# Fitting a nanobody to a thioredoxin domain

How does a binder cover a surface where carboxylates, exposed backbone and greasy side chains lie side by side? Burying the greasy parts is favorable, but every polar group stripped of water needs a new partner. That is the problem posed by this site on a thioredoxin domain-containing protein from Candidatus Ruthturnera calyptogenae.

The target, possibly one domain of the full protein: MFPNVEGRDFYSNESVLLSDLFSDKVSLVNVWASWCVTCRQEHQMMMNIANNKDLLLIGINYKDTKVDGKRYLEMLGNPFDVILFDPNGKIGLDLGVYATPETFLVNQQGVILHKHIGAIDSKVWEEGFIPHIKKKVI

The starting nanobody: QVQLQESGGGLVQAGGSLRLSCAASGSTSNINREGWYRQAPGKEREFVAAIISNGVTLYADSVKGRFTISRDNAKNTVYLQMNSLKPEDTAVYYCAVHRRGGPANAYWGQGTQVTVSS

Computed backbone of the complex, before any changes:
Amino acid sequence: MFPNVEGRDFYSNESVLLSDLFSDKVSLVNVWASWCVTCRQEHQMMMNIANNKDLLLIGINYKDTKVDGKRYLEMLGNPFDVILFDPNGKIGLDLGVYATPETFLVNQQGVILHKHIGAIDSKVWEEGFIPHIKKKVI
Amino acid sequence: QVQLQESGGGLVQAGGSLRLSCAASGSTSNINREGWYRQAPGKEREFVAAIISNGVTLYADSVKGRFTISRDNAKNTVYLQMNSLKPEDTAVYYCAVHRRGGPANAYWGQGTQVTVSS
Repeated sequence: MFPNVEGRDFYSNESVLLSDLFSDKVSLVNVWASWCVTCRQEHQMMMNIANNKDLLLIGINYKDTKVDGKRYLEMLGNPFDVILFDPNGKIGLDLGVYATPETFLVNQQGVILHKHIGAIDSKVWEEGFIPHIKKKVI
Repeated sequence: QVQLQESGGGLVQAGGSLRLSCAASGSTSNINREGWYRQAPGKEREFVAAIISNGVTLYADSVKGRFTISRDNAKNTVYLQMNSLKPEDTAVYYCAVHRRGGPANAYWGQGTQVTVSS
């Protein structure tokens, strides 16, 4: 089960319970930071995945600042439907994440269907993530 | 290029209701987050409500239970239904949107005045 994590919405700074976001779609939770070279390497893949309207893309901005995180997204584009701000790494700690990027596929009930440490490329996506999405995507 | 036009503001007695509208035009594909912010004189702009692409809503604690955000995708319009209004709700209300898969910057409307008299 995905942990019941409370964080701050990146744009509004309002408290958000992460489980409240898992309501009607399979979710991809991506832990990233503006200082993360490997996150930059996977960014175009995240932008391509964002075209799938049957997935909710949740970003966790890990040990970053809002200024740097916003600049990163301005330069590369924003693939996420919602971003939680994690400046002190508290959300990352609750998820058991100590490095970026790390990506979780989570169903509507909060069950972790797949986890990947490191960059997602086409092979990782097709072989690791797609099998768990295929029958659910309606 | 997204253009936002707010409407529905005005003067209302405490306890009354108003419904704000924000119509989006231009490049509206992939709008994935729409929200309302407000700014009272001498204060910083503060978050009021947002609706995300999957329909999940977020509210500031000060408006929970009184305000409801909703969206009509056919009209590219987001609404803020404001009930049980209080004098402290007096502010200029701004609509803001974000687009998925494009530039990260929010697009902002010009604002609409809401005044709640006691």

Residues are numbered sequentially, not by an antibody scheme. All structures here are computed, and effects on binding are judged from those models rather than measured. Each trial modifies the reference, the best design so far, and every swap is in the binder.

## Trial 1: R33->Q + Y59->L

Problem: What follows from R33->Q in CDR1 together with Y59->L in CDR2?

Solution: The pair is predicted to weaken binding. R33 forms a salt bridge with target D9 and lies against target Y11, whereas glutamine keeps only a hydrogen bond to D9. Position 59 just grazes target E14 either way. The lost charge pair is the likelier cause, though neither swap is isolated.

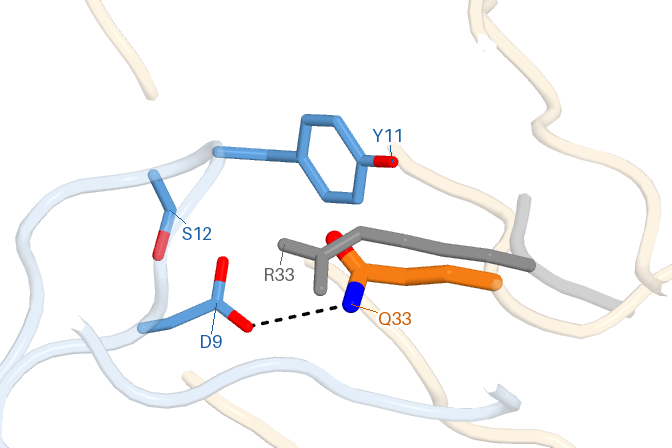
R33->Q near D9, Y11 and S12, with the old side chain gray, the new one orange and target residues blue. Here and below, any dashes link polar atoms that lie close in one sampled model; some don't hold up in repeat predictions, and the text doesn't count them.

## Trial 2: R33->E

Problem: What does reversing the charge with R33->E do?

Solution: Predicted binding weakens sharply, and the model no longer places the nanobody reliably. Glutamate would face target D9 with a like charge, presumably turning attraction into repulsion.

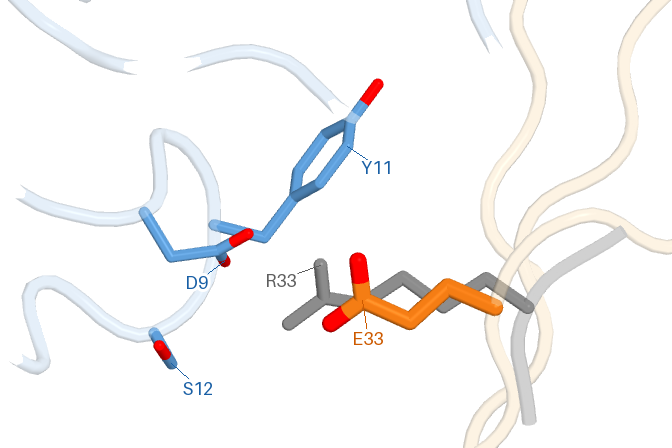
R33->E beside target D9, Y11 and S12.

## Trial 3: L58->R + G102->N

Problem: How do L58->R in CDR2 and G102->N in CDR3 fare together?

Solution: They are predicted to weaken binding greatly, leaving the complex uncertain. In the reference, L58 rests against target D9, and G102 shares a backbone hydrogen bond with target N78. Arginine may crowd its site, or the loop may need glycine's flexibility; this trial cannot say which.

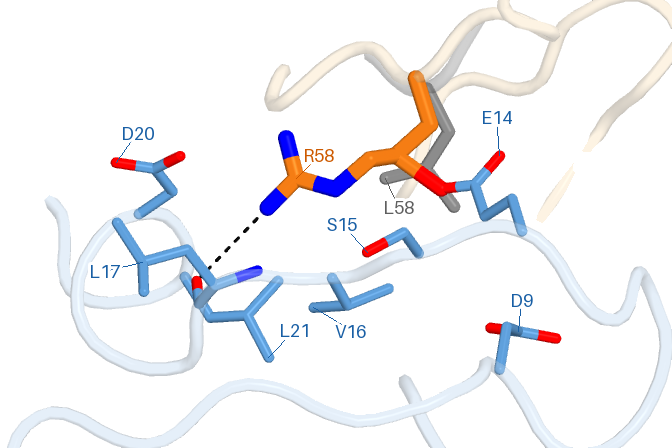
L58->R near target D9, E14 and V16.

## Trial 4: R100->F + A104->T

Problem: What happens to CDR3 with R100->F + A104->T?

Solution: Much weaker binding is predicted, with no dependable arrangement of the chains. R100 forms a salt bridge with target D81, hydrogen-bonds to the backbone of target A50 and touches P79. Phenylalanine can make neither polar interaction. Threonine also adds a branch where A104 meets target L73 and E74, so either swap may contribute.

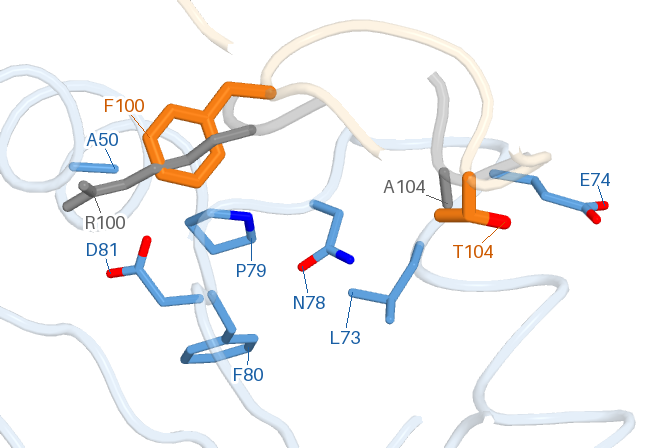
R100->F + A104->T among target A50, L73, E74, P79 and D81.

## Trial 5: I52->V

Problem: Does trimming a carbon from CDR2 with I52->V matter?

Solution: Predicted binding is essentially unchanged. Both branched hydrophobic side chains reach target V82, so the extra carbon appears dispensable. The reference keeps I52.

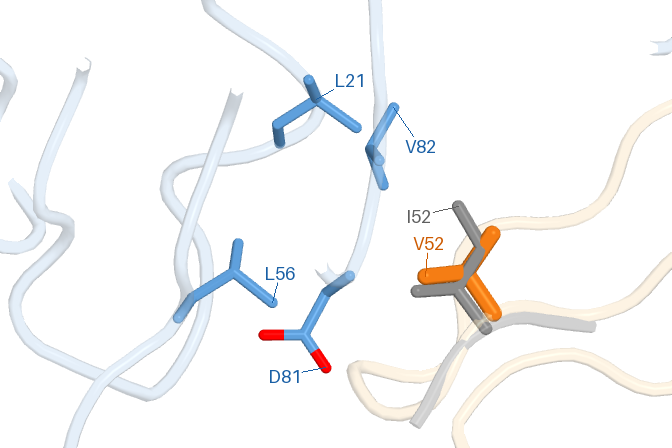
I52->V near target L21, L56 and V82.

## Trial 6: R33->S

Problem: What about a small, neutral side chain, R33->S?

Solution: This is predicted to weaken binding severely, and the docking becomes unreliable. Serine is probably too short to replace arginine's contacts with target D9 and Y11. Taken with the glutamine and glutamate variants, this suggests that position 33 needs reach and prefers a positive charge.

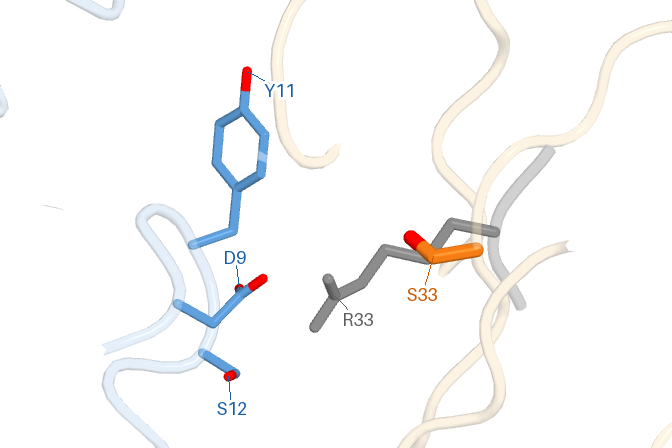
R33->S beside target D9, Y11 and S12.

## Trial 7: G101->F

Problem: How does CDR3 respond to the ring introduced by G101->F?

Solution: The swap leaves predicted binding about level. Glycine's backbone hydrogen bond with target N78 gives way to nonpolar contact with target M47 and A50. Gain and loss seem to cancel, and G101 stays.

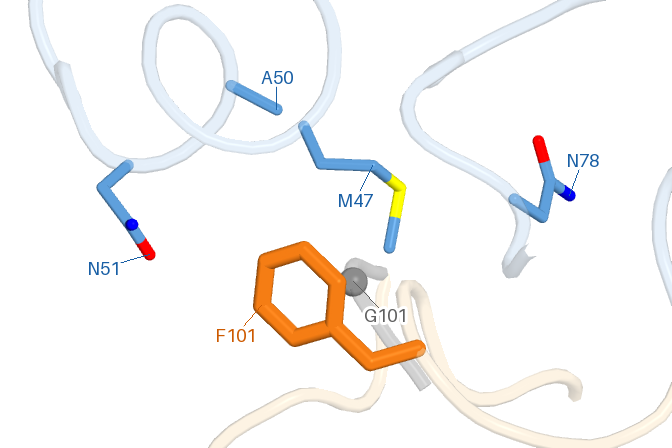
G101->F near target M47, A50 and N78.

## Trial 8: H98->S

Problem: What comes of removing a CDR3 ring with H98->S?

Solution: Little change in binding is predicted. H98 leans on target Y11, while serine makes no lasting contact. Binder A104 now touches Y11, which may compensate. The reference keeps H98.

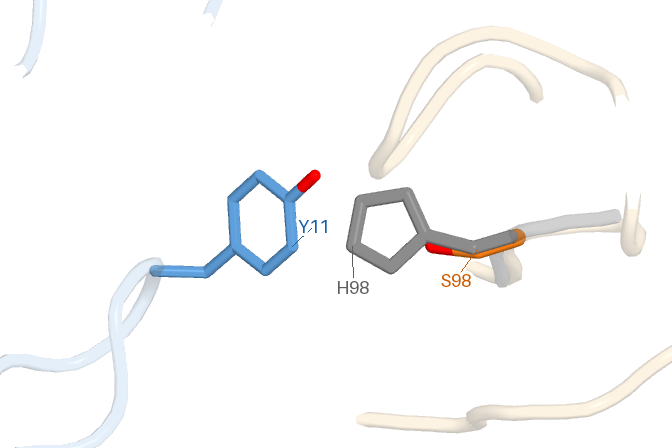
H98->S beside target Y11.

## Trial 9: S53->Y + N105->G

Problem: What results from enlarging CDR2 and trimming CDR3 with S53->Y + N105->G?

Solution: The pair is predicted to strengthen binding and becomes the reference. Tyrosine trades serine's hydrogen bond to target D81 for close contact with L56 and D81. Glycine gives up asparagine's contact with target E74. Binder I52 and V56 also lose touch with target V82 and L21, respectively. With so much lost, the contacts do not readily explain the gain, and neither swap can claim it alone.

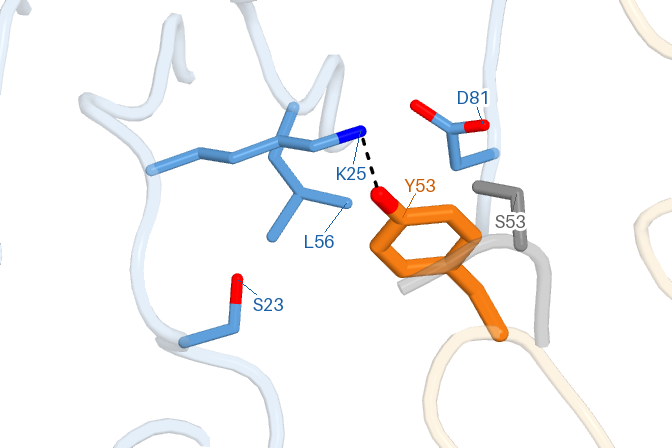
S53->Y near target K25, L56 and D81.

## Trial 10: H98->R

Problem: How does the longer, charged side chain of H98->R compare?

Solution: Stronger binding is predicted, and R98 is carried forward. Arginine keeps the contact with target Y11, and binder R100 gains one with target F80. A guanidinium group suits an aromatic neighbor, and the loop may settle more snugly. Since serine was tolerated here, this looks like a bonus rather than a requirement.

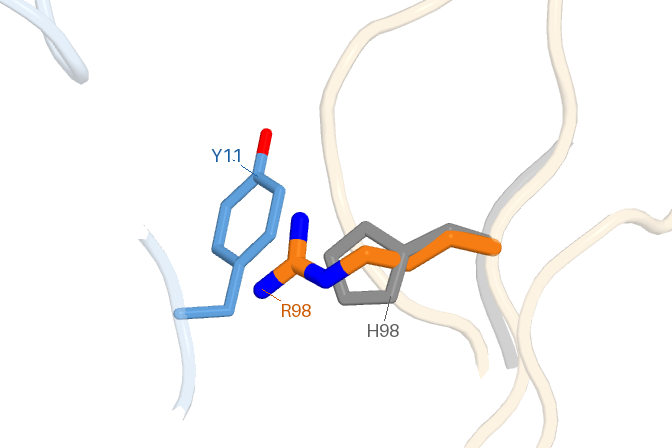
H98->R beside target Y11.

## Trial 11: A104->R

Problem: What does arginine do further along CDR3, in A104->R?

Solution: It is predicted to weaken binding drastically, and no trustworthy complex emerges. Alanine sits against L73 and E74 on a target helix. Although E74 offers an opposite charge, arginine may be too long for the space or be repelled by nearby target K70.

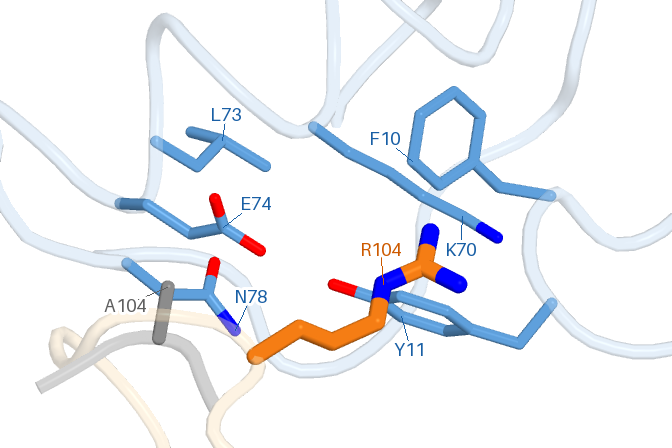
A104->R laid onto the earlier design's pose, near target K70, L73 and E74.

## Trial 12: N54->I + L58->I

Problem: What do the CDR2 isoleucines of N54->I + L58->I bring?

Solution: Together they are predicted to weaken binding. In this reference, N54 only brushes target D20, L21, S23 and D24, while I54 settles against target L56. Position 58 touches target D9, E14 and V16 with either side chain. The contacts offer no clear reason for the decline.

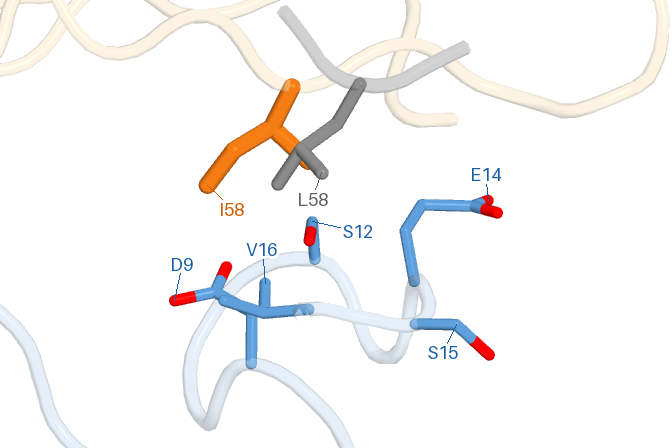
L58->I near target D9, E14 and V16.

## Trial 13: N30->D + A104->F

Problem: What is the effect of N30->D in CDR1 with A104->F in CDR3?

Solution: Predicted binding falls steeply, and the nanobody's placement is in doubt. N30 scarcely reaches target K53, whereas A104 lies directly against target L73 and E74. A rigid ring crowding that helix is the more plausible culprit, but aspartate is not ruled out.

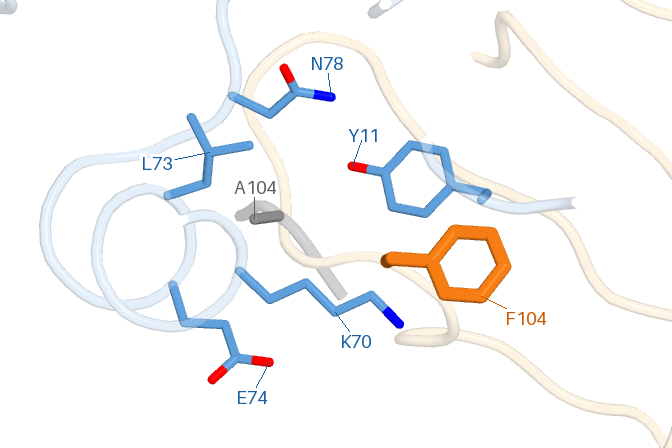
A104->F laid onto the earlier design's pose, near target Y11, L73 and E74.

## Trial 14: Y53->S + A104->E

Problem: What if serine returns and position 104 turns acidic, in Y53->S + A104->E?

Solution: The combination is predicted to strengthen binding, and both swaps enter the reference. Position 53 gives up tyrosine's hydrogen bonds to target D24 and K25 and its contact with L56, but recovers the hydrogen bond to D81. E104 keeps alanine's contacts with target L73 and E74, reaches Y11, and hydrogen-bonds to Y11 and N78. Binder R98 now hydrogen-bonds to Y11 too.

Size alone therefore cannot explain position 104. A flexible hydrogen-bond acceptor seems to suit it, even beside E74, although the two swaps are not tested separately.

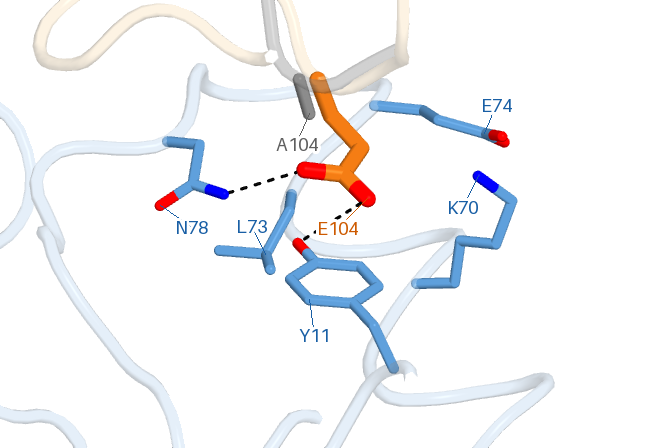
A104->E among target Y11, L73, E74 and N78.

## Trial 15: I52->K + G101->V

Problem: What do I52->K in CDR2 and G101->V in CDR3 do together?

Solution: A large loss of binding is predicted, with no well-defined complex. Lysine would put a charge where I52 meets hydrophobic target V82. Valine might disturb G101's backbone bond with target N78, though phenylalanine was tolerated there. Either could be responsible.

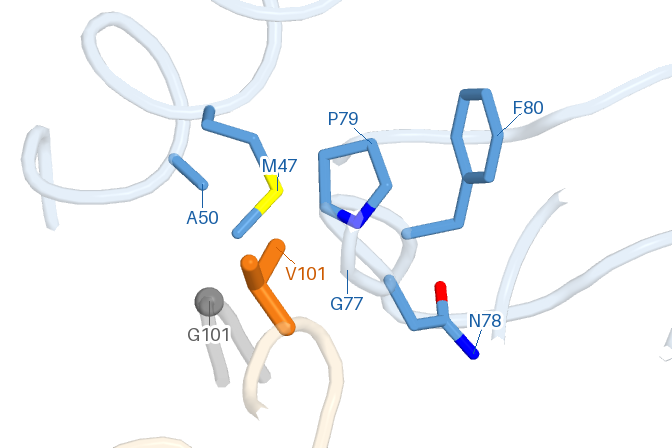
G101->V laid onto the earlier design's pose, near target M47, A50 and N78.

## What this target wants

The best design comes from trial 14 and carries H98->R + A104->E + N105->G, with position 53 back at serine. Its interface is modelled with confidence, and it is predicted to bind far more strongly than the start.

The final nanobody: QVQLQESGGGLVQAGGSLRLSCAASGSTSNINREGWYRQAPGKEREFVAAIISNGVTLYADSVKGRFTISRDNAKNTVYLQMNSLKPEDTAVYYCAVRRRGGPEGAYWGQGTQVTVSS

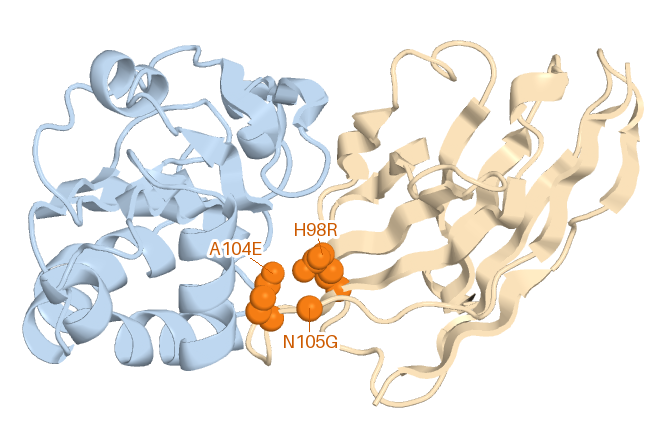
The final complex, with the target pale blue, the binder pale orange and side chains that differ from the start as orange spheres.

The predictions favor arginine at binder position 33, paired with target D9. They also support keeping R100, which reaches target D81 and the backbone of A50, N52 and L55, though it is never swapped alone. Around target Y11, they favor arginine at 98 and glutamate at 104, which also bonds to target N78.

The best model uses binder G101, G102 and N32 to hydrogen-bond with the target backbone at N78 and F80. In CDR2, a branched hydrophobic residue at 52 suits target V82, S53 bonds to D81, and L58 covers D9 and V16. Position 105 needs no side-chain contact.

The predictions argue against short or acidic residues at 33 and arginine at 104. Less certainly, because these swaps come in pairs, they discourage aromatic rings at 100 or 104 and lysine at 52. Overall, they favor side chains that find specific polar partners over those that merely add bulk.